Improving a minibinder against pyridoxamine 5'-phosphate oxidase

The target is pyridoxamine 5'-phosphate oxidase from Actinomycetota, possibly a single domain of it.

Target sequence: MEIDEARMEVLSEQECLKLLGSVAVGRVVYTVRALPAVQPVNFVVDSGGVVFRTGEGTKFALAVRGAIVAFEADEFDLENRTGWDVTVTGHAREIHDPQEVARLRRVLRPWAPGVKEHFIRIAPEIVTGRRLVRPAVEAPAEER

Starting binder sequence: DYVDFDIEIKDKEDGKTYDARFRVHKDGSAELVSFSGELDEKMKLYLFVIKIKVAFLYFILYNN

Predicted complex (target, then binder):
């Protein structure tokens, strides 16, 4: 039960959400005609859930609304073999409350061209993540 | 040879906790060894994503 499990830490939900707040792009994984599909999105964490924007009438927009989806973000340093990944899974539903939409429009600005006026929230029904840590390096007390 | 990944899954929608075990082989292939619940739509999607993630974590750690 040693070396390789010592290199992985299971993250709490709180740690997962904090790490998600440190990046701006993730991936929505959803189902279209019984096949998995993946869509990169700009996102924010809001009240523990993931919020992203969609355009009108795209296949992506239609497929995720009211559906169960997964969202994943990660960041890795390949030289040091460290990093983390976080997955959020739950029902994706459009936010219709005008006050919430106005607030979210200020914090989640589109990076891609085009009009994306629909705000979709993934409920944080399952939030899991792992961190790859640097191997413990035990140095004896300084002596020389 | 292979490495097993044990995952605890807390689903706030039903208030239940599930356990899954994945196995990643030396060739990088991954498989679900066991799951304590039923494979409904949500769990199939979650476990599909996790299978990819554990295979990737194995690749990062052991592919020199």
């Amino acid at each position: 039960m040693e070396i390789d499990e010592a290199r992985m830490e299971v993250l709490s939900e709180q740690e997962c959400l904090k790490l998600l707040g440190s990046v701006a792009v993730g991936r929505v994984v959803y189902t279209v005609r019984a096949l998995p599909a993946v869509q990169p999105v700009n996102f924010v964490v809001d009240s523990g859930g993931v919020v992203f924007r969609t355009g009108e009438g795209t296949k992506f927009a239609l497929a995720v609304r009211g559906a169960i989806v997964a969202f994943e973000a990660d960041e890795f340093d390949l030289e040091n073999r460290t990093g983390w990944d976080v997955t959020v899974t739950g029902h994706a539903r459009e936010i219709h409350d005008p006050q919430e939409v106005a607030r979210l429009r200020r914090v989640l600005r589109p990076w891609a061209p085009g009009v994306k006026e629909h705000f979709i929230r993934i409920a944080p029904e399952i939030v899991t993540g792992r961190r790859l840590v640097r191997p413990a390096v035990e140095a004896p007390a300084e002596e020389r | 040879d292979y490495v097993d990944f044990d995952i605890e899954i807390k689903d706030k929608e039903d208030g239940k906790t599930y356990d899954a075990r994945f196995r990643v082989h030396k060739d990088g292939s991954a498989e679900l060894v066991s799951f304590s619940g039923e494979l409904d739509e949500k769990m199939k999607l979650y476990l599909f994503v996790i299978k990819i993630k554990v295979a990737f974590l194995y690749f990062i750690l052991y592919n020199n």

No experiment stands behind the structures or binding outcomes here; all are computed predictions.

Problem. The template is the best design so far, initially the starting binder. State whether changing its Lys42→Pro is predicted to be favourable or unfavourable for binding.

Solution. Strongly unfavourable. In the binder's helix, Lys42 rests against the target's Ile68 and Ile126 and forms a salt bridge with its Glu125. With proline, the binder cannot be placed on the target with confidence. Proline lacks both the charge and the backbone NH that helices use for hydrogen bonding, and either loss could contribute. Lys42 stays.

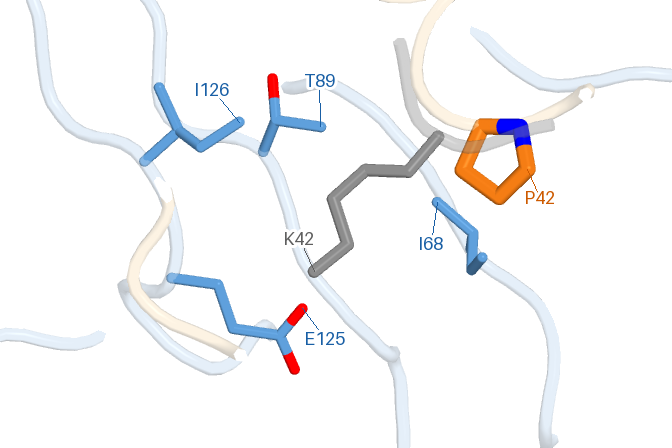
Lys42→Pro laid onto the template's pose near target Ile68, Thr89, Glu125 and Ile126, with the old side chain gray, the new one orange and target residues blue. In every panel, a dashed line is a polar contact in that particular model; some don't hold up in repeat predictions, and the text doesn't count them.

Problem. True or false: Ile60→Leu in the binder strengthens predicted binding.

Solution. False; it is essentially unchanged. Ile60, late in the helix, touches the target's Leu78, Arg81 and Leu132. Leucine keeps Leu132 and trades the others for Phe76. Elsewhere, binder Leu61 loses a backbone hydrogen bond to target Arg81, while small packing contacts appear. This largely nonpolar patch seems to accept either shape, and the template keeps isoleucine.

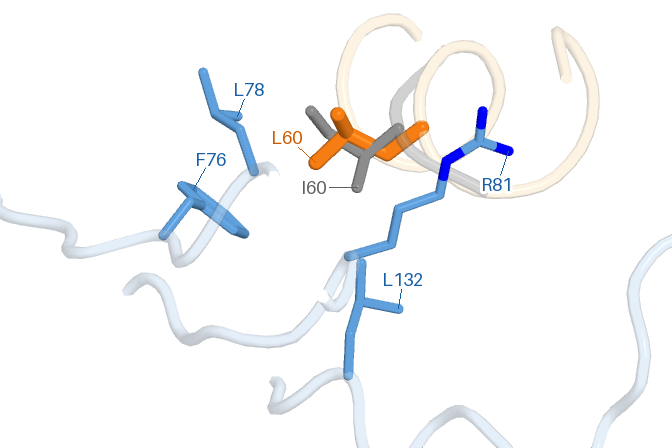
Ile60→Leu with target Phe76, Leu78, Arg81 and Leu132.

Problem. Is the predicted effect of the binder change Phe5→Ala on affinity positive, negative or null?

Solution. Null. Phe5, in the binder's first strand, leans on the target's Met8, whereas alanine makes no lasting contact. Binder Tyr58 now reaches Met8, and binder Lys53 gains a salt bridge with target Asp85, which may offset the loss. The change is not kept.

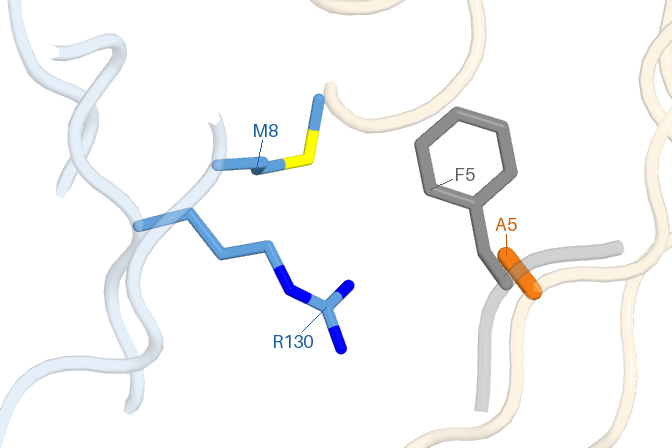
Phe5→Ala with target Met8 and Arg130.

Problem. Is the binder's Leu57→Tyr variant predicted to bind more tightly or more loosely than the template?

Solution. More tightly. Leu57 sits in the helix against the target's Met8, Phe76, Arg130 and Leu132. Tyrosine keeps Met8 and Arg130, gives up the other two, and both touches and hydrogen-bonds to target Asp85. A ring tipped with a hydroxyl probably suits this site because it offers nonpolar surface while also satisfying a carboxylate. This variant becomes the template.

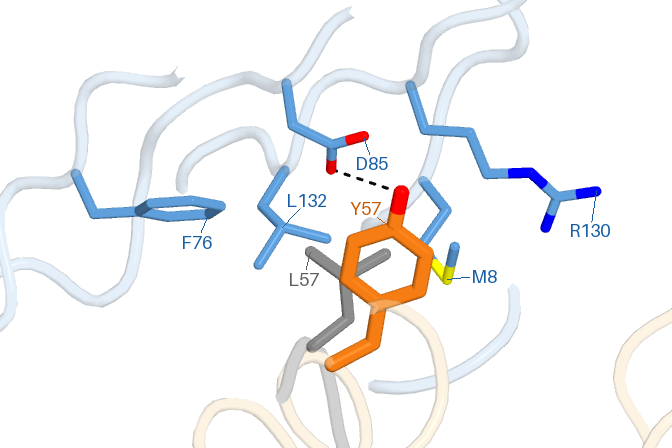
Leu57→Tyr with target Met8, Phe76, Asp85, Arg130 and Leu132.

Problem. State whether Asp11→Tyr in the binder is expected to be favourable or unfavourable for binding.

Solution. Unfavourable, by a wide margin. Asp11, in the first strand, lies against the target's Ile126 and close to the like charge of its Glu125. Removing that repulsion might look helpful, yet the tyrosine variant has no reliable placement on the target. The contacts do not explain this; the ring may be too bulky, or aspartate may support the adjoining binder loop. Asp11 stays.

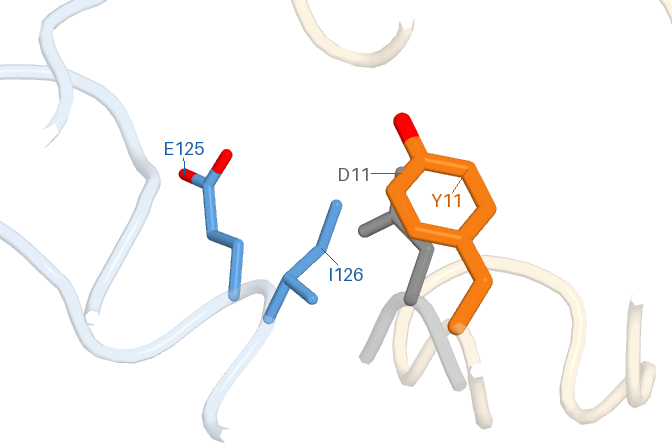
Asp11→Tyr with target Glu125 and Ile126.

Problem. True or false: Glu8→Asn in the binder improves computed binding.

Solution. False; it stays about level. Both side chains only graze the target's Thr128 from the first strand, so the shorter, uncharged one presumably has little to gain or lose. The template is unchanged.

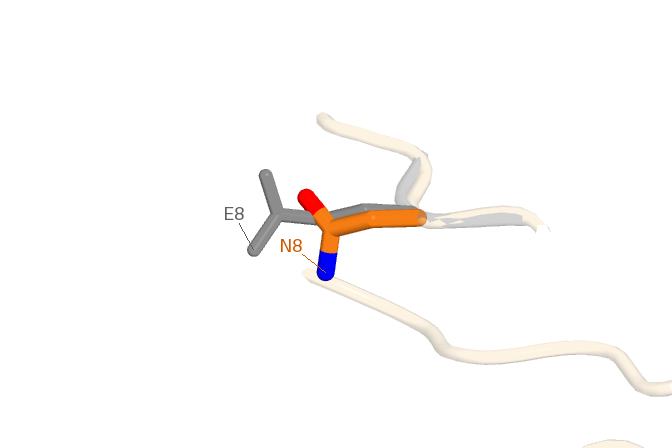
Glu8→Asn, with no target residue near enough to be drawn.

Problem. Does the binder change Glu13→Phe have a positive, negative or null effect on predicted affinity?

Solution. Null. The binder's Glu13 lies in a loop against the target's Glu125, putting two negative charges together. Phenylalanine removes that pairing, keeps the contact and also reaches target His91, while binder Leu61 picks up target Ile3. None of this yields a net gain, suggesting that the repulsion costs little. Glutamate is retained.

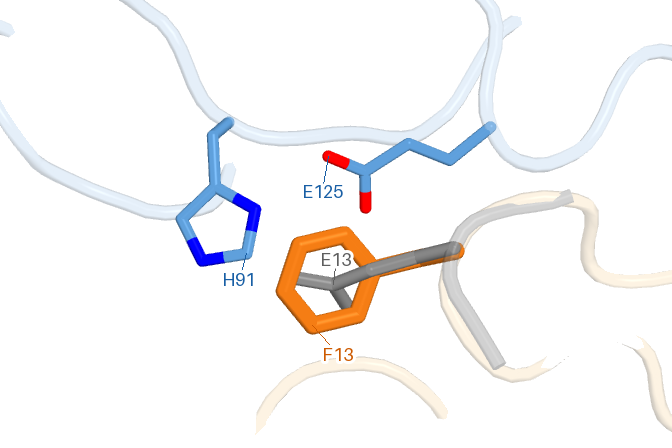
Glu13→Phe with target His91 and Glu125.

Problem. Would you expect the binder's Leu45→Asp variant to bind more tightly or more loosely than the template?

Solution. Far more loosely, by prediction. From the helix, Leu45 nestles among the target's Val29, Tyr30, Ile68, Val69 and Ala70, a hydrophobic patch of strand residues. Aspartate leaves no dependable model of the complex, probably because it removes that packing and puts a charge where water is hard to reach. Leu45 stays.

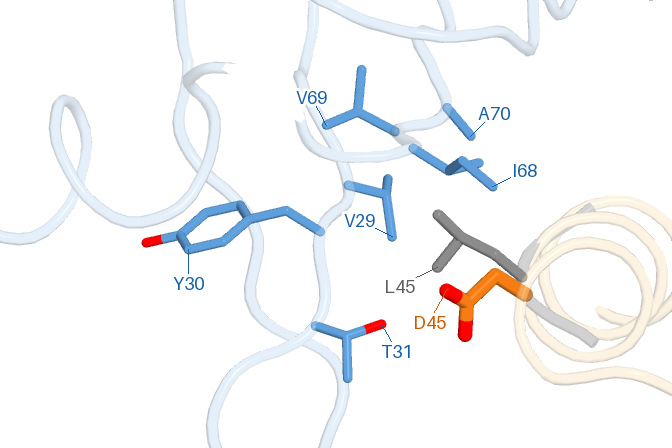
Leu45→Asp laid onto the template's pose, with target Val29, Tyr30, Thr31, Ile68, Val69 and Ala70.

Problem. State whether Lys53→Met in the binder is favourable or unfavourable for modelled binding.

Solution. Favourable. Lys53, midway along the helix, touches the target's Glu72 and Asp85 and forms salt bridges with Glu72 and Asp74. Methionine gives up the bridges, still lies against Glu72 and Asp85, and adds Phe76. Binder Val49 also gains target Thr87, while binder Leu45 loses Ala70. A plausible reading is that the salt bridges poorly repay the cost of stripping water from lysine, so a flexible nonpolar chain does better despite the acidic neighbours. Met53 joins the template.

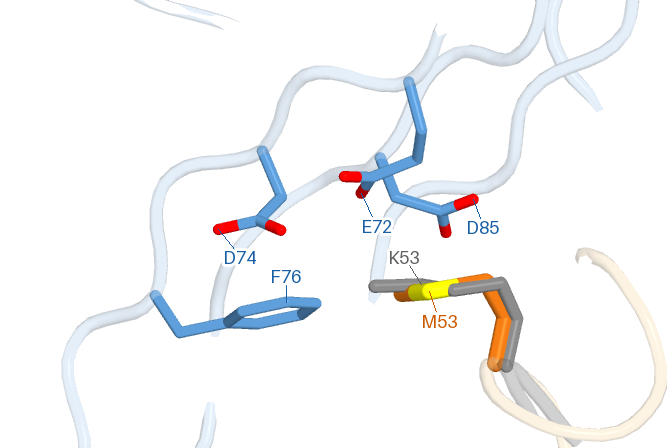
Lys53→Met with target Glu72, Asp74, Phe76 and Asp85.

Problem. True or false: Tyr62→Leu in the binder is predicted to strengthen binding.

Solution. False; there is little difference. At the end of the helix, Tyr62 meets the target's N-terminal Met1 and Ile3 and hydrogen-bonds to the backbone of its Glu2. Leucine keeps the packing without the bond, so that bond to a possibly mobile terminus seems to matter little. Tyrosine remains.

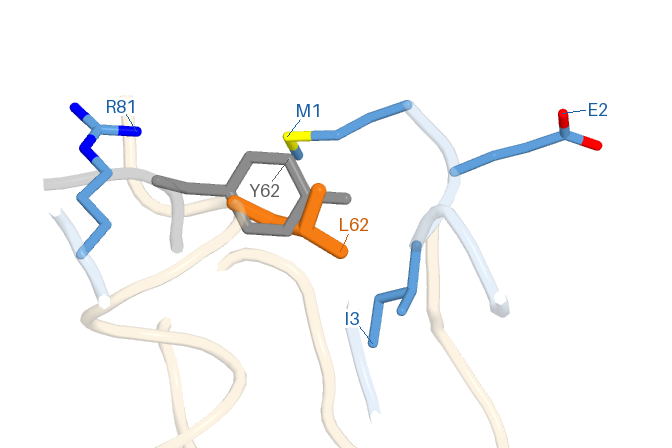
Tyr62→Leu with target Met1, Glu2, Ile3 and Arg81.

Problem. Is the computed effect of the binder change Glu13→Ser on affinity positive, negative or null?

Solution. Null. Serine still touches the target's Glu125 and carries no charge to repel it. As with phenylalanine, relieving the repulsion brings no evident benefit, perhaps because water screens the charges at this loop. The change is not adopted.

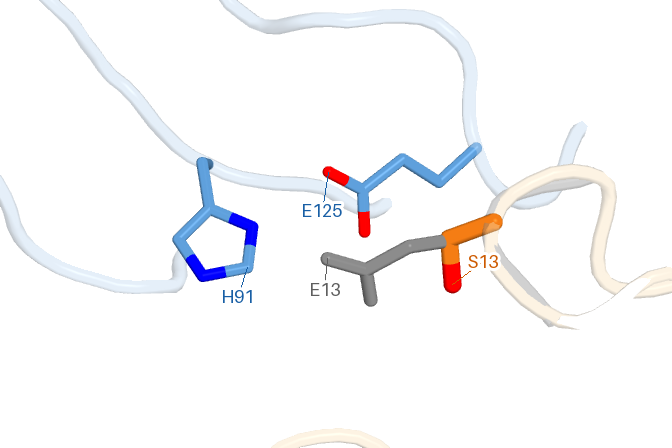
Glu13→Ser with target His91 and Glu125.

Problem. Is the binder's Phe48→Leu variant modelled as binding more tightly or more loosely than the template?

Solution. Neither; it does about as well. Phe48 extends from the helix onto the target's Val29 and Pro36. Leucine reaches only Pro36, and binder Tyr62 also loses touch with target Met1. A smaller hydrophobic side chain appears sufficient here, though the template keeps Phe48.

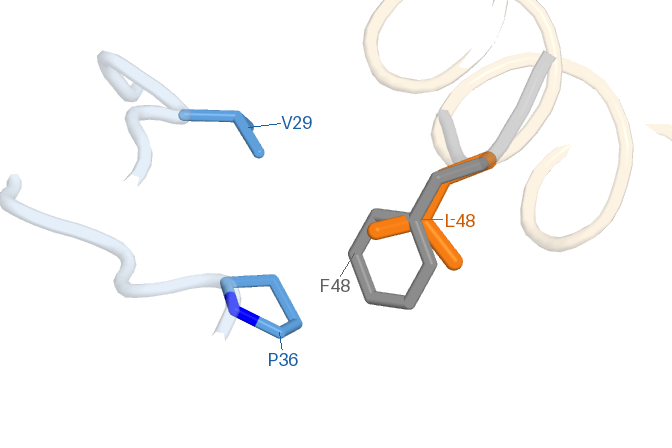
Phe48→Leu with target Val29 and Pro36.

Problem. State whether Glu13→Val in the binder is predicted to be favourable or unfavourable for binding.

Solution. Neither; it looks neutral. Valine keeps the contact with target Glu125 without the like charge. Binder Lys42 gains target Thr89 and binder Tyr57 gains target Phe76, to no overall advantage. This loop position seems indifferent to side-chain size and polarity, and Glu13 stays.

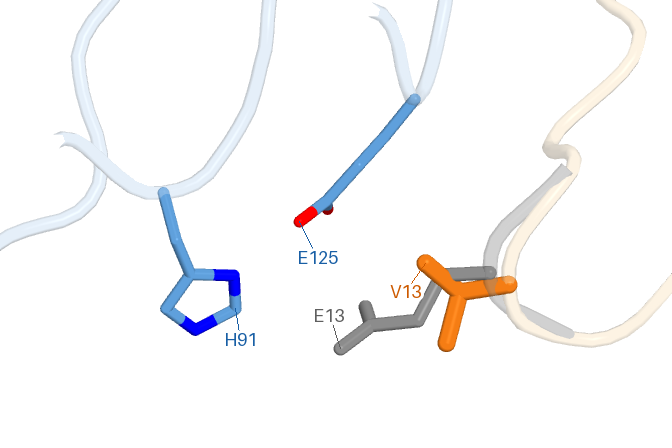
Glu13→Val with target His91 and Glu125.

Problem. True or false: Ile50→Gln in the binder strengthens predicted binding.

Solution. True, it improves. From the helix, Ile50 only brushes the target's Thr87 and Thr128, whereas glutamine hydrogen-bonds to Thr87. Binder Tyr57 also gains contact with target Phe76 and hydrogen bonds to the backbone of target Asp85 and Arg130. The longer, polar side chain likely suits the threonine hydroxyl, although the better seating of Tyr57 may supply part of the gain. Gln50 enters the template.

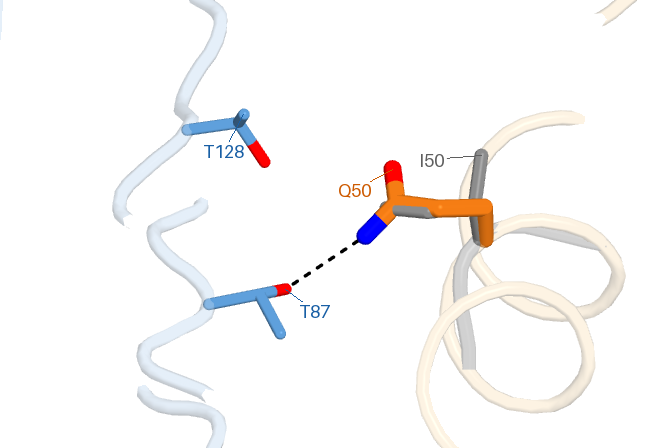
Ile50→Gln with target Thr87 and Thr128.

Problem. With Gln50 in place, is the predicted effect of the binder change Glu13→Ser positive, negative or null?

Solution. Null again. Serine touches target Glu125 and removes the like charge, just as before. The new hydrogen bonds along the helix apparently leave this loop position no more sensitive, and the template keeps glutamate.

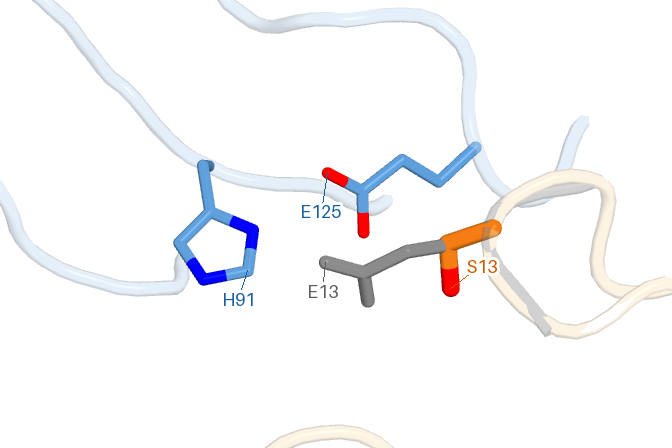
Glu13→Ser on the Gln50 template, with target His91 and Glu125.

Problem. Does the binder's Asn63→Lys variant bind more tightly or more loosely than the template in the predictions?

Solution. Neither; the two are comparable. Asn63, in the binder's short tail, makes a backbone hydrogen bond to the target's Arg81, while lysine holds no consistent contact. That bond therefore seems dispensable. The change is set aside.

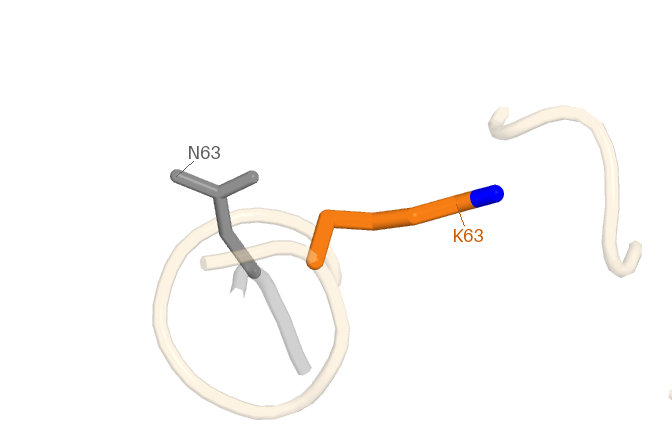
Asn63→Lys, with no target residue close enough to show.

Problem. State whether Lys10→Tyr in the binder is favourable or unfavourable for computed binding.

Solution. Neither; it appears neutral. Lysine and tyrosine alike only skim the target's Glu125 and Ile126 from the first strand. With so little contact, exchanging a charge for a ring presumably goes unfelt. Lys10 stays.

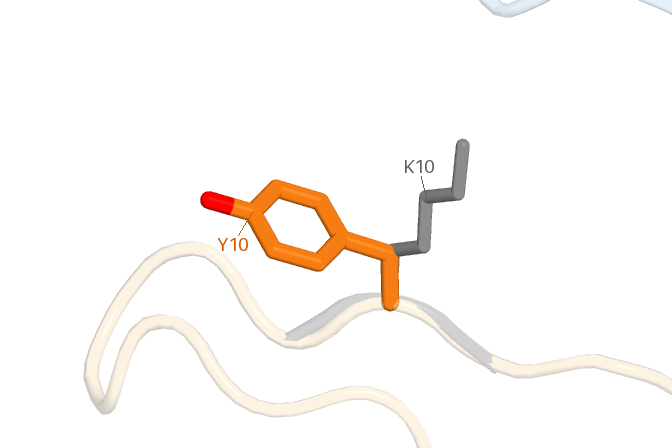
Lys10→Tyr, with no target residue within drawing distance.

Problem. True or false: Phe56→Ile in the binder is expected to strengthen binding.

Solution. False; predicted binding is much the same. Phe56 lies in the helix against the target's Phe76, and isoleucine preserves that contact. Hydrophobic contact seems to be enough, without pairing two aromatic rings. The template keeps Phe56.

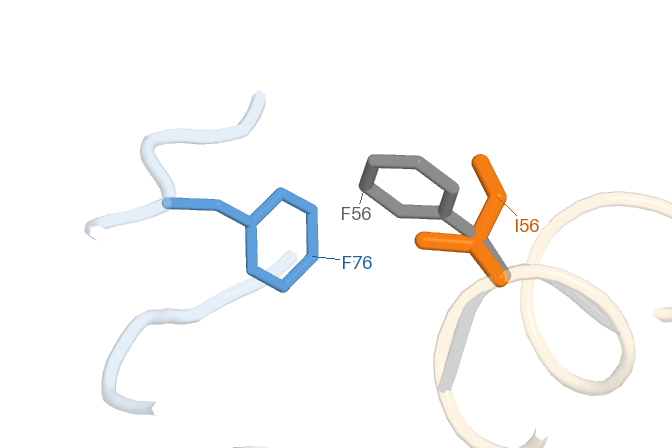
Phe56→Ile with target Phe76.

The best design overall carries Ile50→Gln, Lys53→Met and Leu57→Tyr. It has a confidently modelled interface and is predicted to bind far better than the starting binder.

Final binder sequence: DYVDFDIEIKDKEDGKTYDARFRVHKDGSAELVSFSGELDEKMKLYLFVQKIMVAFYYFILYNN

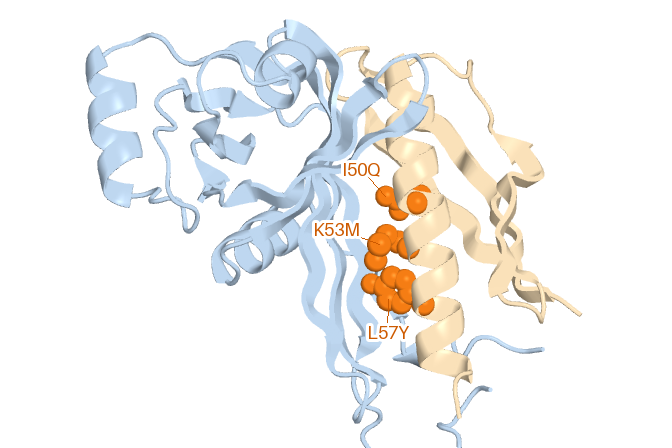
The final complex, with the target pale blue, the binder pale orange and side chains that differ from the start as orange spheres.

The predictions favour a binder that lays a helix across the target's strands and matches the chemistry of each patch. Early in the helix, they favour hydrophobic Leu45 against target Val29, Tyr30, Ile68 and Val69, and Lys42 reaching past target Ile68 and Ile126 to Glu125. Binder Tyr46 also packs broadly and hydrogen-bonds to target Thr128, though no variant tests it.

The predicted gains all lie along one helical face. Position 50 favours a polar side chain that can hydrogen-bond to target Thr87. Position 53 favours uncharged methionine beside target Phe76 over a salt-bridging lysine. Position 57 favours tyrosine, which packs among target Met8, Phe76, Arg130 and Leu132 while hydrogen-bonding to Asp85.

Binder positions 48, 56, 60 and 62 accept the alternative hydrophobic side chains tried, and the changes at 5, 8, 10, 13 and 63 make little predicted difference. The predictions argue against proline at 42, a negative charge at 45, and tyrosine in place of Asp11, even though that aspartate sits beside a like charge on the target.